User: Which surface of the target does this binder cover?

Advisor: The target is a PadR N-terminal domain-containing transcription regulator from Bacillota. The helical minibinder covers a stretch of helix with exposed acidic and aromatic side chains, along with neighbouring strands bearing a tryptophan and several basic residues. All structures and effects here are computed predictions, and none has been confirmed by experiment.

User: These are the sequences, with the starting binder as our initial reference.

Target: MPSLPTLLVLRALESGPMHGYKIARWIEQKSTDTLIMKEGTLYPLLHQLERKGYLKSDWQAVESERKVKVYTLTEKGSGHLENERQEWSLRTEVVQRVLFGKEATSYGVV

Starting binder: SSRIIILIPFLLWLIYKVVFNPGGDDPEYIEEQLLEFNEMLNEEDEDDPEVRRLRRILNIVLRIFYNGGTDEDFAELRRLLQ

Predicted structure:
Amino acid sequence: MPSLPTLLVLRALESGPMHGYKIARWIEQKSTDTLIMKEGTLYPLLHQLERKGYLKSDWQAVESERKVKVYTLTEKGSGHLENERQEWSLRTEVVQRVLFGKEATSYGVV
Amino acid sequence: SSRIIILIPFLLWLIYKVVFNPGGDDPEYIEEQLLEFNEMLNEEDEDDPEVRRLRRILNIVLRIFYNGGTDEDFAELRRLLQ
């Protein structure tokens, strides 16, 4: 079962290519600062996901002579994200029923 | 501790490669060295003030390496190296 950080990174890149700083900001903003992706955690994870073929990267020039590493979701990564989204949807539904029952699901979702 | 004595020269070498000689080596090799340093630092006691200082420096170096860095990043790095 892939970790929640993996799912969130793949989901961020579904929106389009991003450099690592933007990925971290996207996750923090969407989680209302509940999930903080520190540089020492984020970049090893990105490197691991690239080795697995879920991401690809290239160096892109920015305003000066400097380059930044931009990550893009691959087709393999997109397929993995879709499978994981389905797994999370099912797991969340089951957990909510166990913790709150059908009525609690009506309270806590939407 | 003796691990910090090893980590300091390693970090200074990484600062040189990332900040002062960014085109001198294969970036994937430098990336591997940055990730190795991060792993070694993760094994240290985060309550040690020197470990926290090395962590702050590393985070700036990582931002510079991956994202290009800002003028503020370079200024903060210079301050921390004093």
């Amino acid at each position: 079962m892939p970790s929640l950080p993996t799912l969130l990174v793949l989901r961020a890149l579904e929106s389009g290519p991003m450099h690592g700083y933007k990925i971290a900001r996207w996750i923090e903003q969407k989680s209302t600062d509940t999930l903080i992706m520190k540089e020492g955690t984020l970049y090893p994870l990105l490197h691991q996901l690239e080795r697995k073929g879920y991401l690809k990267s290239d160096w892109q020039a920015v305003e000066s002579e400097r380059k930044v590493k931009v990550y893009t979701l691959t087709e393999k990564g997109s397929g993995h994200l879709e499978n994981e989204r389905q797994e999370w949807s099912l797991r969340t539904e089951v957990v909510q029923r166990v913790l709150f029952g059908k009525e609690a699901t009506s309270y806590g979702v939407v | 501790s003796s691990r910090i004595i090893i980590l300091i020269p390693f970090l200074l070498w990484l600062i040189y490669k990332v900040v002062f000689n960014p085109g001198g080596d294969d970036p994937e090799y430098i990336e591997e060295q940055l990730l190795e340093f991060n792993e070694m630092l993760n094994e240290e006691d985060e309550d040690d003030p020197e470990v926290r200082r090395l962590r702050r420096i590393l985070n700036i170096v990582l931002r510079i390496f991956y994202n290009g860095g800002t003028d503020e990043d370079f200024a903060e790095l210079r301050r921390l190296l004093q």

What happens with lysine in place of the binder's Glu31, tyrosine in place of Asn38 and arginine in place of Ile64?

Advisor: Predicted affinity falls sharply, and the mutant has no reliable binding pose. In the reference, Glu31 in helix 2 forms a salt bridge with the target's Lys69, while Asn38 hydrogen-bonds to the backbone of target Gly40. Lysine could turn that attraction into repulsion, although the three swaps cannot be judged separately.

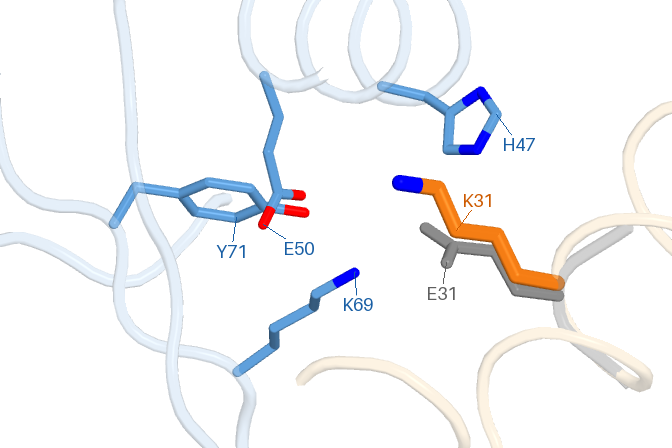
Lysine in place of Glu31, overlaid on the earlier pose near target His47, Lys69 and Tyr71, with the old side chain gray, the new one orange and target residues blue. Dashes in these pictures mark polar contacts in a single prediction; the description keeps to bonds found in a majority of the models.

User: What about aspartate in place of Glu31, isoleucine in place of Leu35 and lysine in place of Leu62?

Advisor: Predicted binding is much weaker, with no dependable pose. Aspartate keeps the charge but shortens the reach toward the target's Lys69. Isoleucine reshapes the side chain resting on target Pro44 and His47, and lysine puts a charge where Leu62, in helix 3, meets target Glu39 and Tyr43. Any of these might contribute.

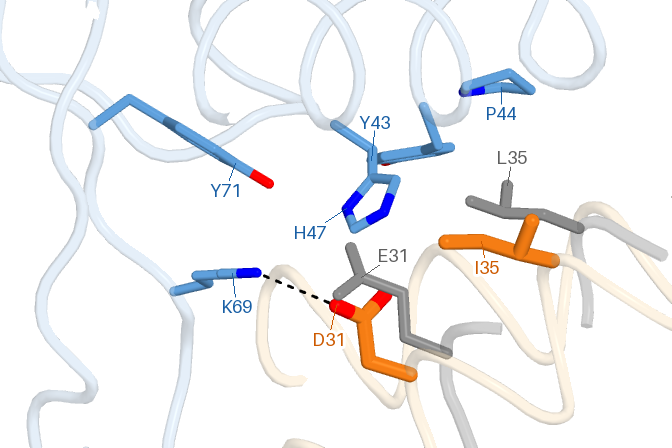
Isoleucine in place of Leu35 and aspartate in place of Glu31, with target Pro44, His47 and Lys69.

User: And alanine in place of Pro27?

Advisor: Predicted affinity rises, so this mutant becomes the reference. Both residues lie against the target's Trp59, and elsewhere the binder's Asn67 gains a hydrogen bond to target His19. Alanine suits a helix better than proline and may let helix 2 settle more comfortably.

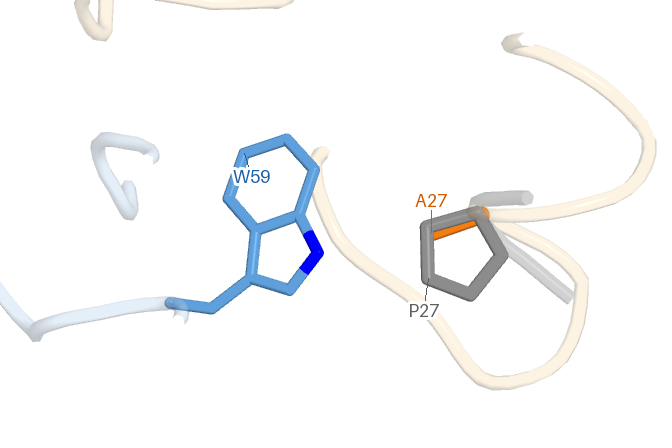
Alanine in place of Pro27, beside target Trp59.

User: What does phenylalanine in place of Leu62 do?

Advisor: It makes predicted binding stronger and is carried forward. The ring keeps leucine's contacts with the target's Glu39 and Tyr43 and also reaches Gly40. Glycine has no side chain, so it probably leaves room for a broad, flat group. The binder's Gly68 also gains a backbone hydrogen bond with target Lys67.

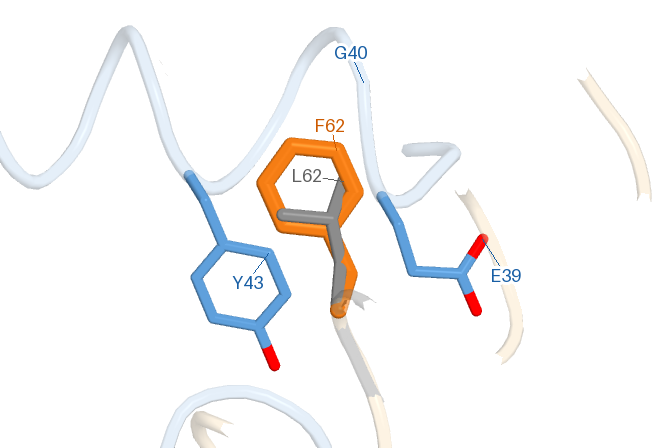
Phenylalanine in place of Leu62, with target Glu39, Gly40 and Tyr43.

User: Suppose we put methionine in place of Phe62, isoleucine in place of Thr70 and threonine in place of Phe74.

Advisor: Predicted affinity falls, and the reference stays. Methionine still meets the target's Glu39 and Tyr43 but misses Gly40. Position 70 only grazes target Arg66 with either residue, while position 74 loses its faint contact there. Poorer coverage of Gly40 is a plausible cause, though it is not isolated.

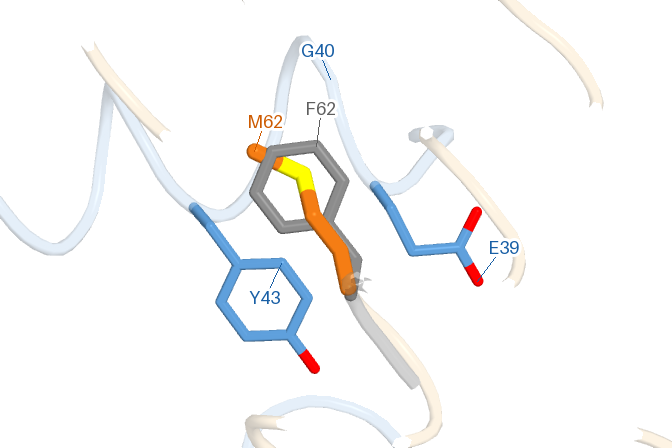
Methionine in place of Phe62, with target Glu39, Gly40 and Tyr43.

User: How about isoleucine in place of Glu32, leucine in place of Phe65 and glutamate in place of Gly68?

Advisor: This mutant's predicted binding is far weaker, and its placement is uncertain. In the reference, Glu32 hydrogen-bonds to the target's His47, Phe65 leans on target Trp59, and the Gly68 loop pairs with the backbone of target Lys67. The swaps remove a polar partner, an aromatic ring and some loop flexibility together.

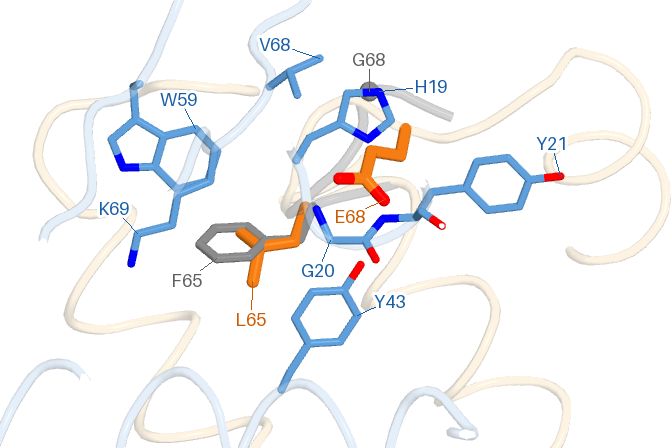
Glutamate in place of Gly68 and leucine in place of Phe65, overlaid on the earlier pose near target Tyr21, Trp59 and Val68.

User: What about tyrosine in place of Phe62?

Advisor: Predicted binding is weaker. The ring still touches the target's Glu39 and Tyr43, but the Gly40 contact disappears, as does the backbone bond between binder Gly68 and target Lys67. The added hydroxyl may force the ring to sit differently, so being aromatic seems insufficient here.

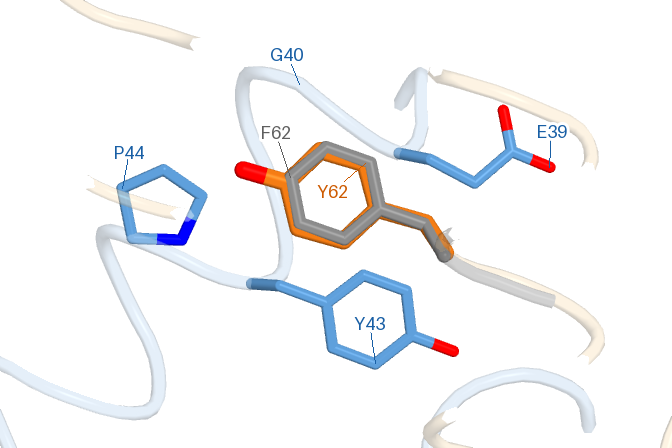
Tyrosine in place of Phe62, with target Glu39, Gly40, Tyr43 and Pro44.

User: And glycine in place of Ala27?

Advisor: Predicted affinity is essentially unchanged, and alanine stays. Glycine loses steady contact with the target's Trp59, suggesting that alanine's small contact contributes little. The earlier gain may have come mostly from removing proline.

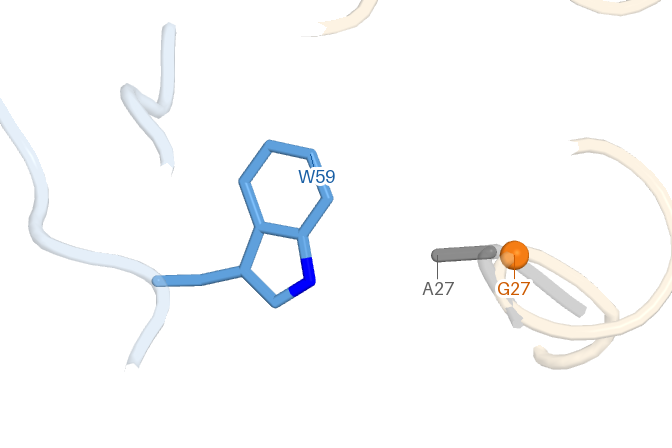
Glycine in place of Ala27, near target Trp59.

User: What comes of tyrosine in place of Leu35, arginine in place of Asn59 and valine in place of Tyr66?

Advisor: A steep fall in predicted affinity, with no trustworthy pose. In the reference, Leu35 fits against the target's Tyr43, Pro44 and His47, while Asn59 only skims target Glu39 and Gly40. Tyr66 lies against target Tyr43 and Lys69 and pairs with the latter's backbone. Crowding at position 35 or lost ring packing at 66 could each matter.

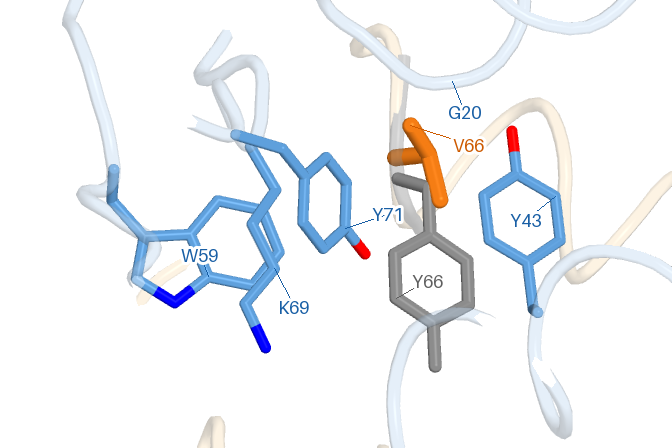
Valine in place of Tyr66, overlaid on the earlier pose near target Tyr43, Trp59 and Lys69.

User: Now take methionine in place of Glu44, aspartate in place of Asn59 and alanine in place of Asn67.

Advisor: Predicted binding is stronger, and all three enter the reference. The contacts do not explain why. Loop position 44 has no lasting target contact either way, and Asp59 presses against the target's Glu39 despite their like charges. Ala67 gives up hydrogen bonds to target His19, Tyr43 and the Tyr21 backbone, keeping only light touches nearby. Those bonds appear dispensable in this combination.

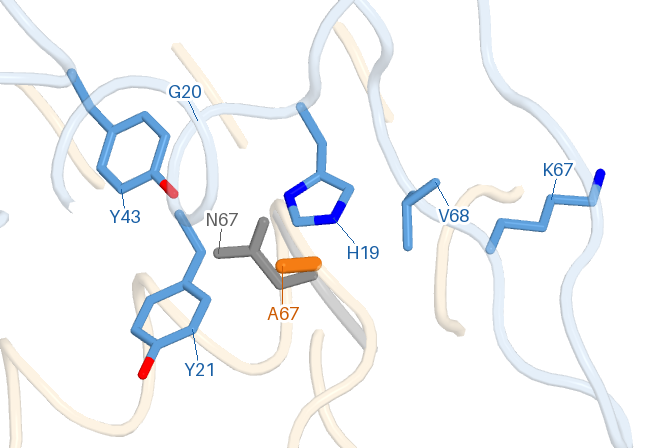
Alanine in place of Asn67, with target His19, Tyr21, Tyr43, Lys67 and Val68.

User: What does arginine in place of Phe62 do?

Advisor: Predicted affinity falls a long way. Arginine touches the target's Glu39 and Tyr43, but forms no salt bridge with that glutamate and loses Gly40. The site seems to reward a fitted nonpolar ring more than an opposite charge.

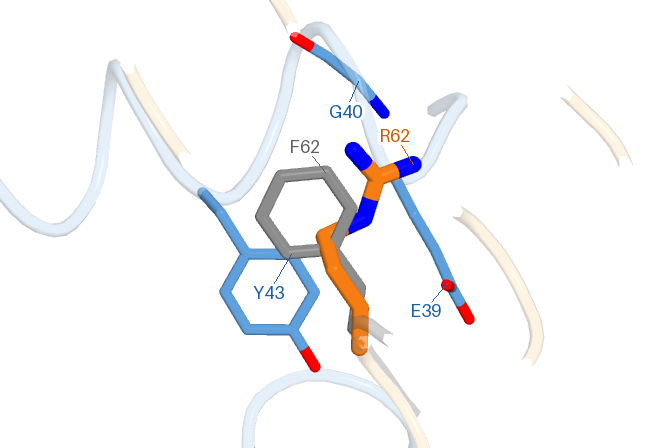
Arginine in place of Phe62, with target Glu39, Gly40 and Tyr43.

User: And glutamate in place of Arg56?

Advisor: Predicted binding stays about level, so arginine is retained. Neither side chain at this helix 3 position holds a contact with the target, which probably explains why reversing the charge matters so little.

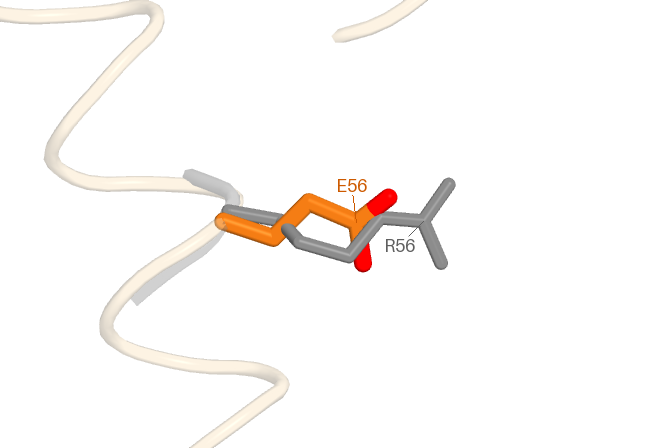
Glutamate in place of Arg56, with no target residue close enough to draw.

User: How about arginine in place of Asn21, isoleucine in place of Ala27 and asparagine in place of Asp47?

Advisor: Predicted affinity rises, making this mutant the reference. The binder's loop positions 21 and 47 lack steady target contacts before and after. Ile27 keeps the contact with target Trp59 and extends to Lys67. Elsewhere, the backbone of binder Val18 gains a hydrogen bond to target Arg66, and binder Tyr66 now touches Trp59. Fuller packing by isoleucine is a reasonable guess, but the credit belongs to the set.

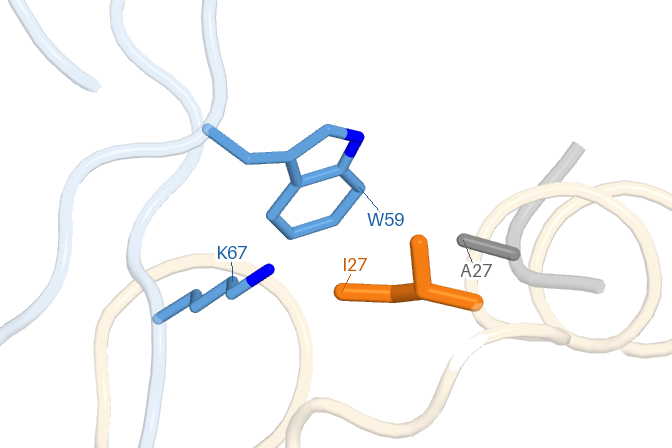
Isoleucine in place of Ala27, with target Trp59 and Lys67.

User: What happens with leucine in place of Val18, leucine in place of Asn38 and tryptophan in place of Asp59?

Advisor: Predicted binding is much weaker, and no convincing pose emerges. Leucine cannot make Asn38's side-chain hydrogen bond to the backbone of the target's Gly40, and tryptophan may crowd target Glu39. Val18, in helix 1, bonds to target Arg66 through its backbone, so that swap's effect is harder to infer.

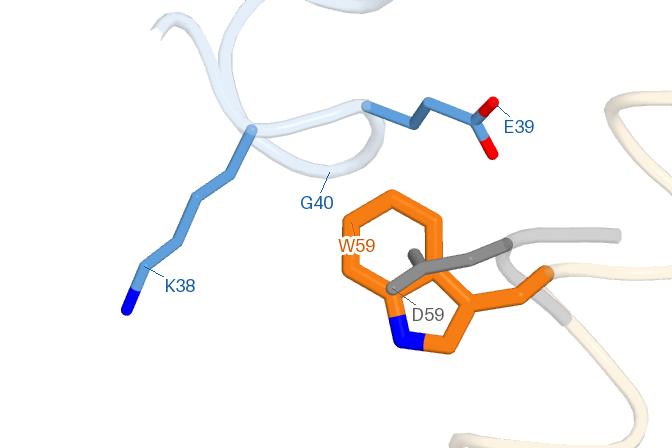
Tryptophan in place of Asp59, with target Lys38, Glu39 and Gly40.

User: And alanine in place of Pro22, valine in place of Phe65 and phenylalanine in place of Tyr66?

Advisor: Predicted affinity falls heavily, leaving the pose unresolved. In the reference, Pro22 rests on the target's Arg66 and Phe65 on target Trp59, while Tyr66 spans target Tyr43, Trp59 and Lys69. Losing the ring at position 65 may be costly, but the proline and the tyrosine hydroxyl go with it.

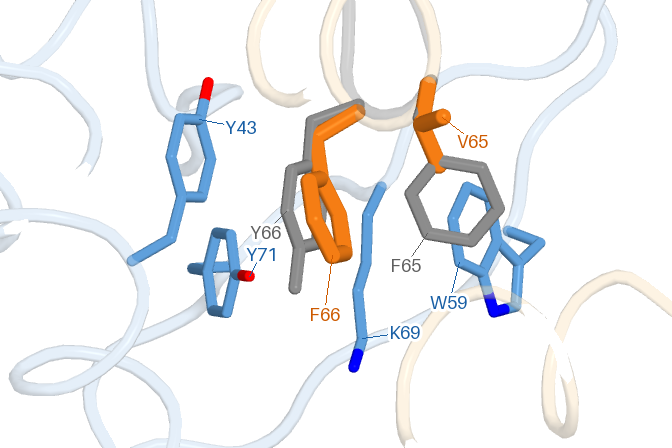
Phenylalanine in place of Tyr66 and valine in place of Phe65, with target Tyr43, Trp59 and Lys69.

User: What about glutamate in place of Ile64?

Advisor: Predicted binding is weaker. Either residue only brushes the target's Arg66, and glutamate gains no salt bridge. Meanwhile, Arg66 loses its hydrogen bonds to the backbones of binder Val18 and Val19 and its contact with binder Pro22. Isoleucine may help hold that part of the binder in position.

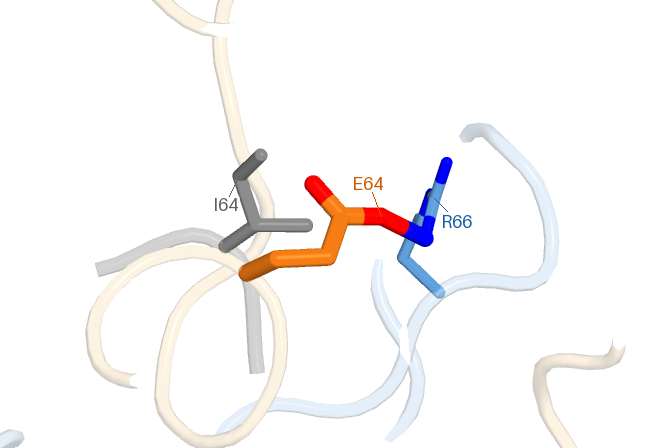
Glutamate in place of Ile64, near target Arg66.

User: Suppose we use threonine in place of Arg55, asparagine in place of Tyr66 and glutamate in place of Phe74.

Advisor: The fall in predicted affinity is large, and the mutant cannot be placed reliably. Arg55 hardly reaches the target's Gly40 in the reference, but Tyr66 covers target Tyr43, Trp59 and Lys69, and Phe74, in helix 4, lies against target Arg66. Replacing both rings with smaller polar groups probably sacrifices useful packing.

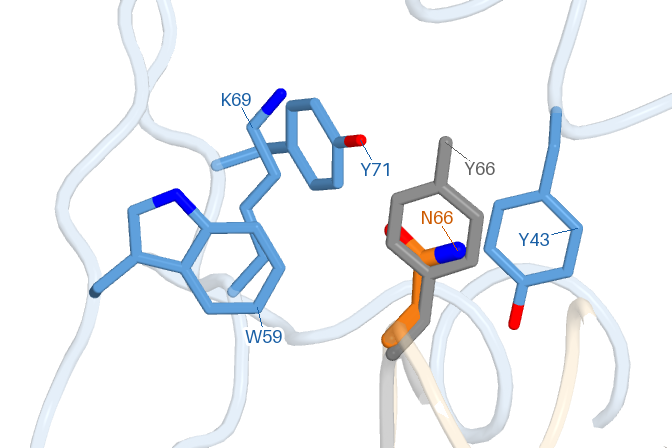
Asparagine in place of Tyr66, with target Tyr43, Trp59 and Lys69.

User: What does asparagine in place of Leu35 do?

Advisor: Predicted binding becomes far weaker. Leucine nestles against the target's Pro44 and His47, whereas asparagine keeps no steady contact. The two are similar in size, so this patch seems to need leucine's nonpolar surface.

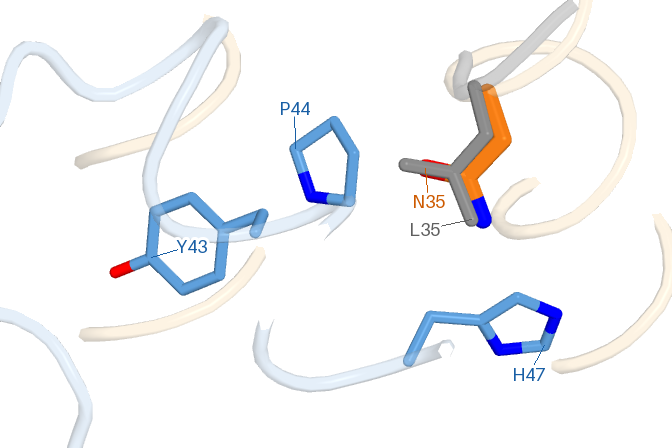
Asparagine in place of Leu35, with target Tyr43, Pro44 and His47.

User: And leucine in place of Glu31?

Advisor: Predicted affinity falls sharply, with no credible pose remaining. Leucine cannot form the salt bridge to the target's Lys69. Since this swap stands alone, it suggests that the charge pair is an anchor, consistent with the earlier mutants carrying lysine or aspartate here.

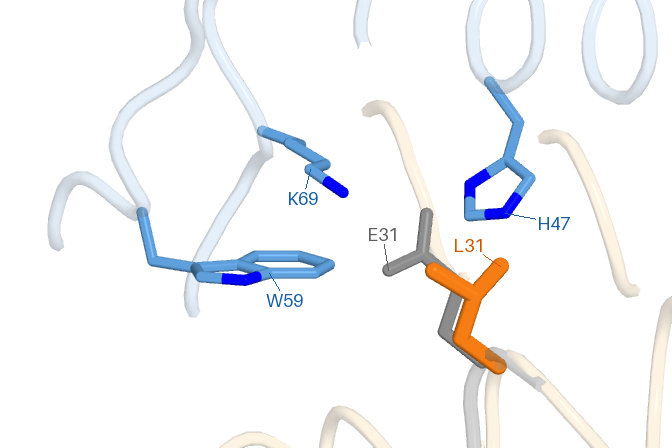
Leucine in place of Glu31, with target His47, Trp59 and Lys69.

User: Which design is best overall?

Advisor: The current reference, whose predicted binding is far stronger than the starting binder's and whose interface is modelled with confidence. It carries Arg21, Ile27, Met44, Asn47, Asp59, Phe62 and Ala67.

Final binder: SSRIIILIPFLLWLIYKVVFRPGGDDIEYIEEQLLEFNEMLNEMDENDPEVRRLRRILDIVFRIFYAGGTDEDFAELRRLLQ

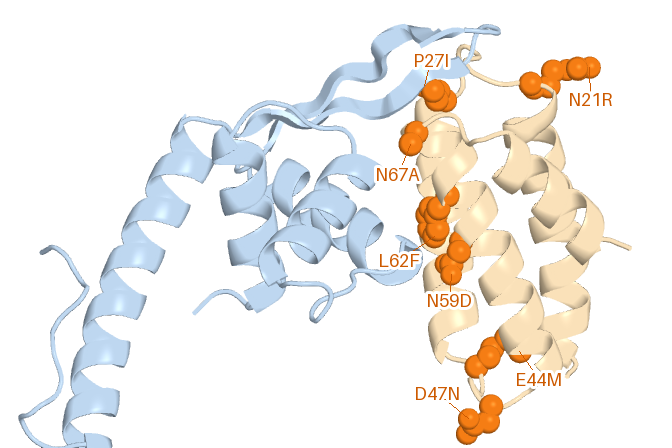
The final complex, with the target pale blue, the binder pale orange and side chains that differ from the start shown as orange spheres.

User: So what does this target want from a binder?

Advisor: The predictions most clearly favor glutamate at binder position 31 to pair with target Lys69, leucine at 35 against target Pro44 and His47, and phenylalanine at 62 across target Glu39, Gly40 and Tyr43. They also favor isoleucine over glutamate at 64, perhaps to support the binder's contacts with target Arg66.

The evidence is less direct for positions changed only in groups. There, the favored design keeps Phe65 and Tyr66 against the target's strands, Asn38 bonded to the target's Gly40 backbone, Glu32 bonded to target His47, and Phe74 against target Arg66. Position 27 accepts several residues, with isoleucine reaching target Trp59 and Lys67.

The predictions argue against proline at 27, losing the acid at 31, making 35 polar, and putting tyrosine or arginine at 62. A nearby opposite charge is not enough reason to replace a well-fitted nonpolar side chain.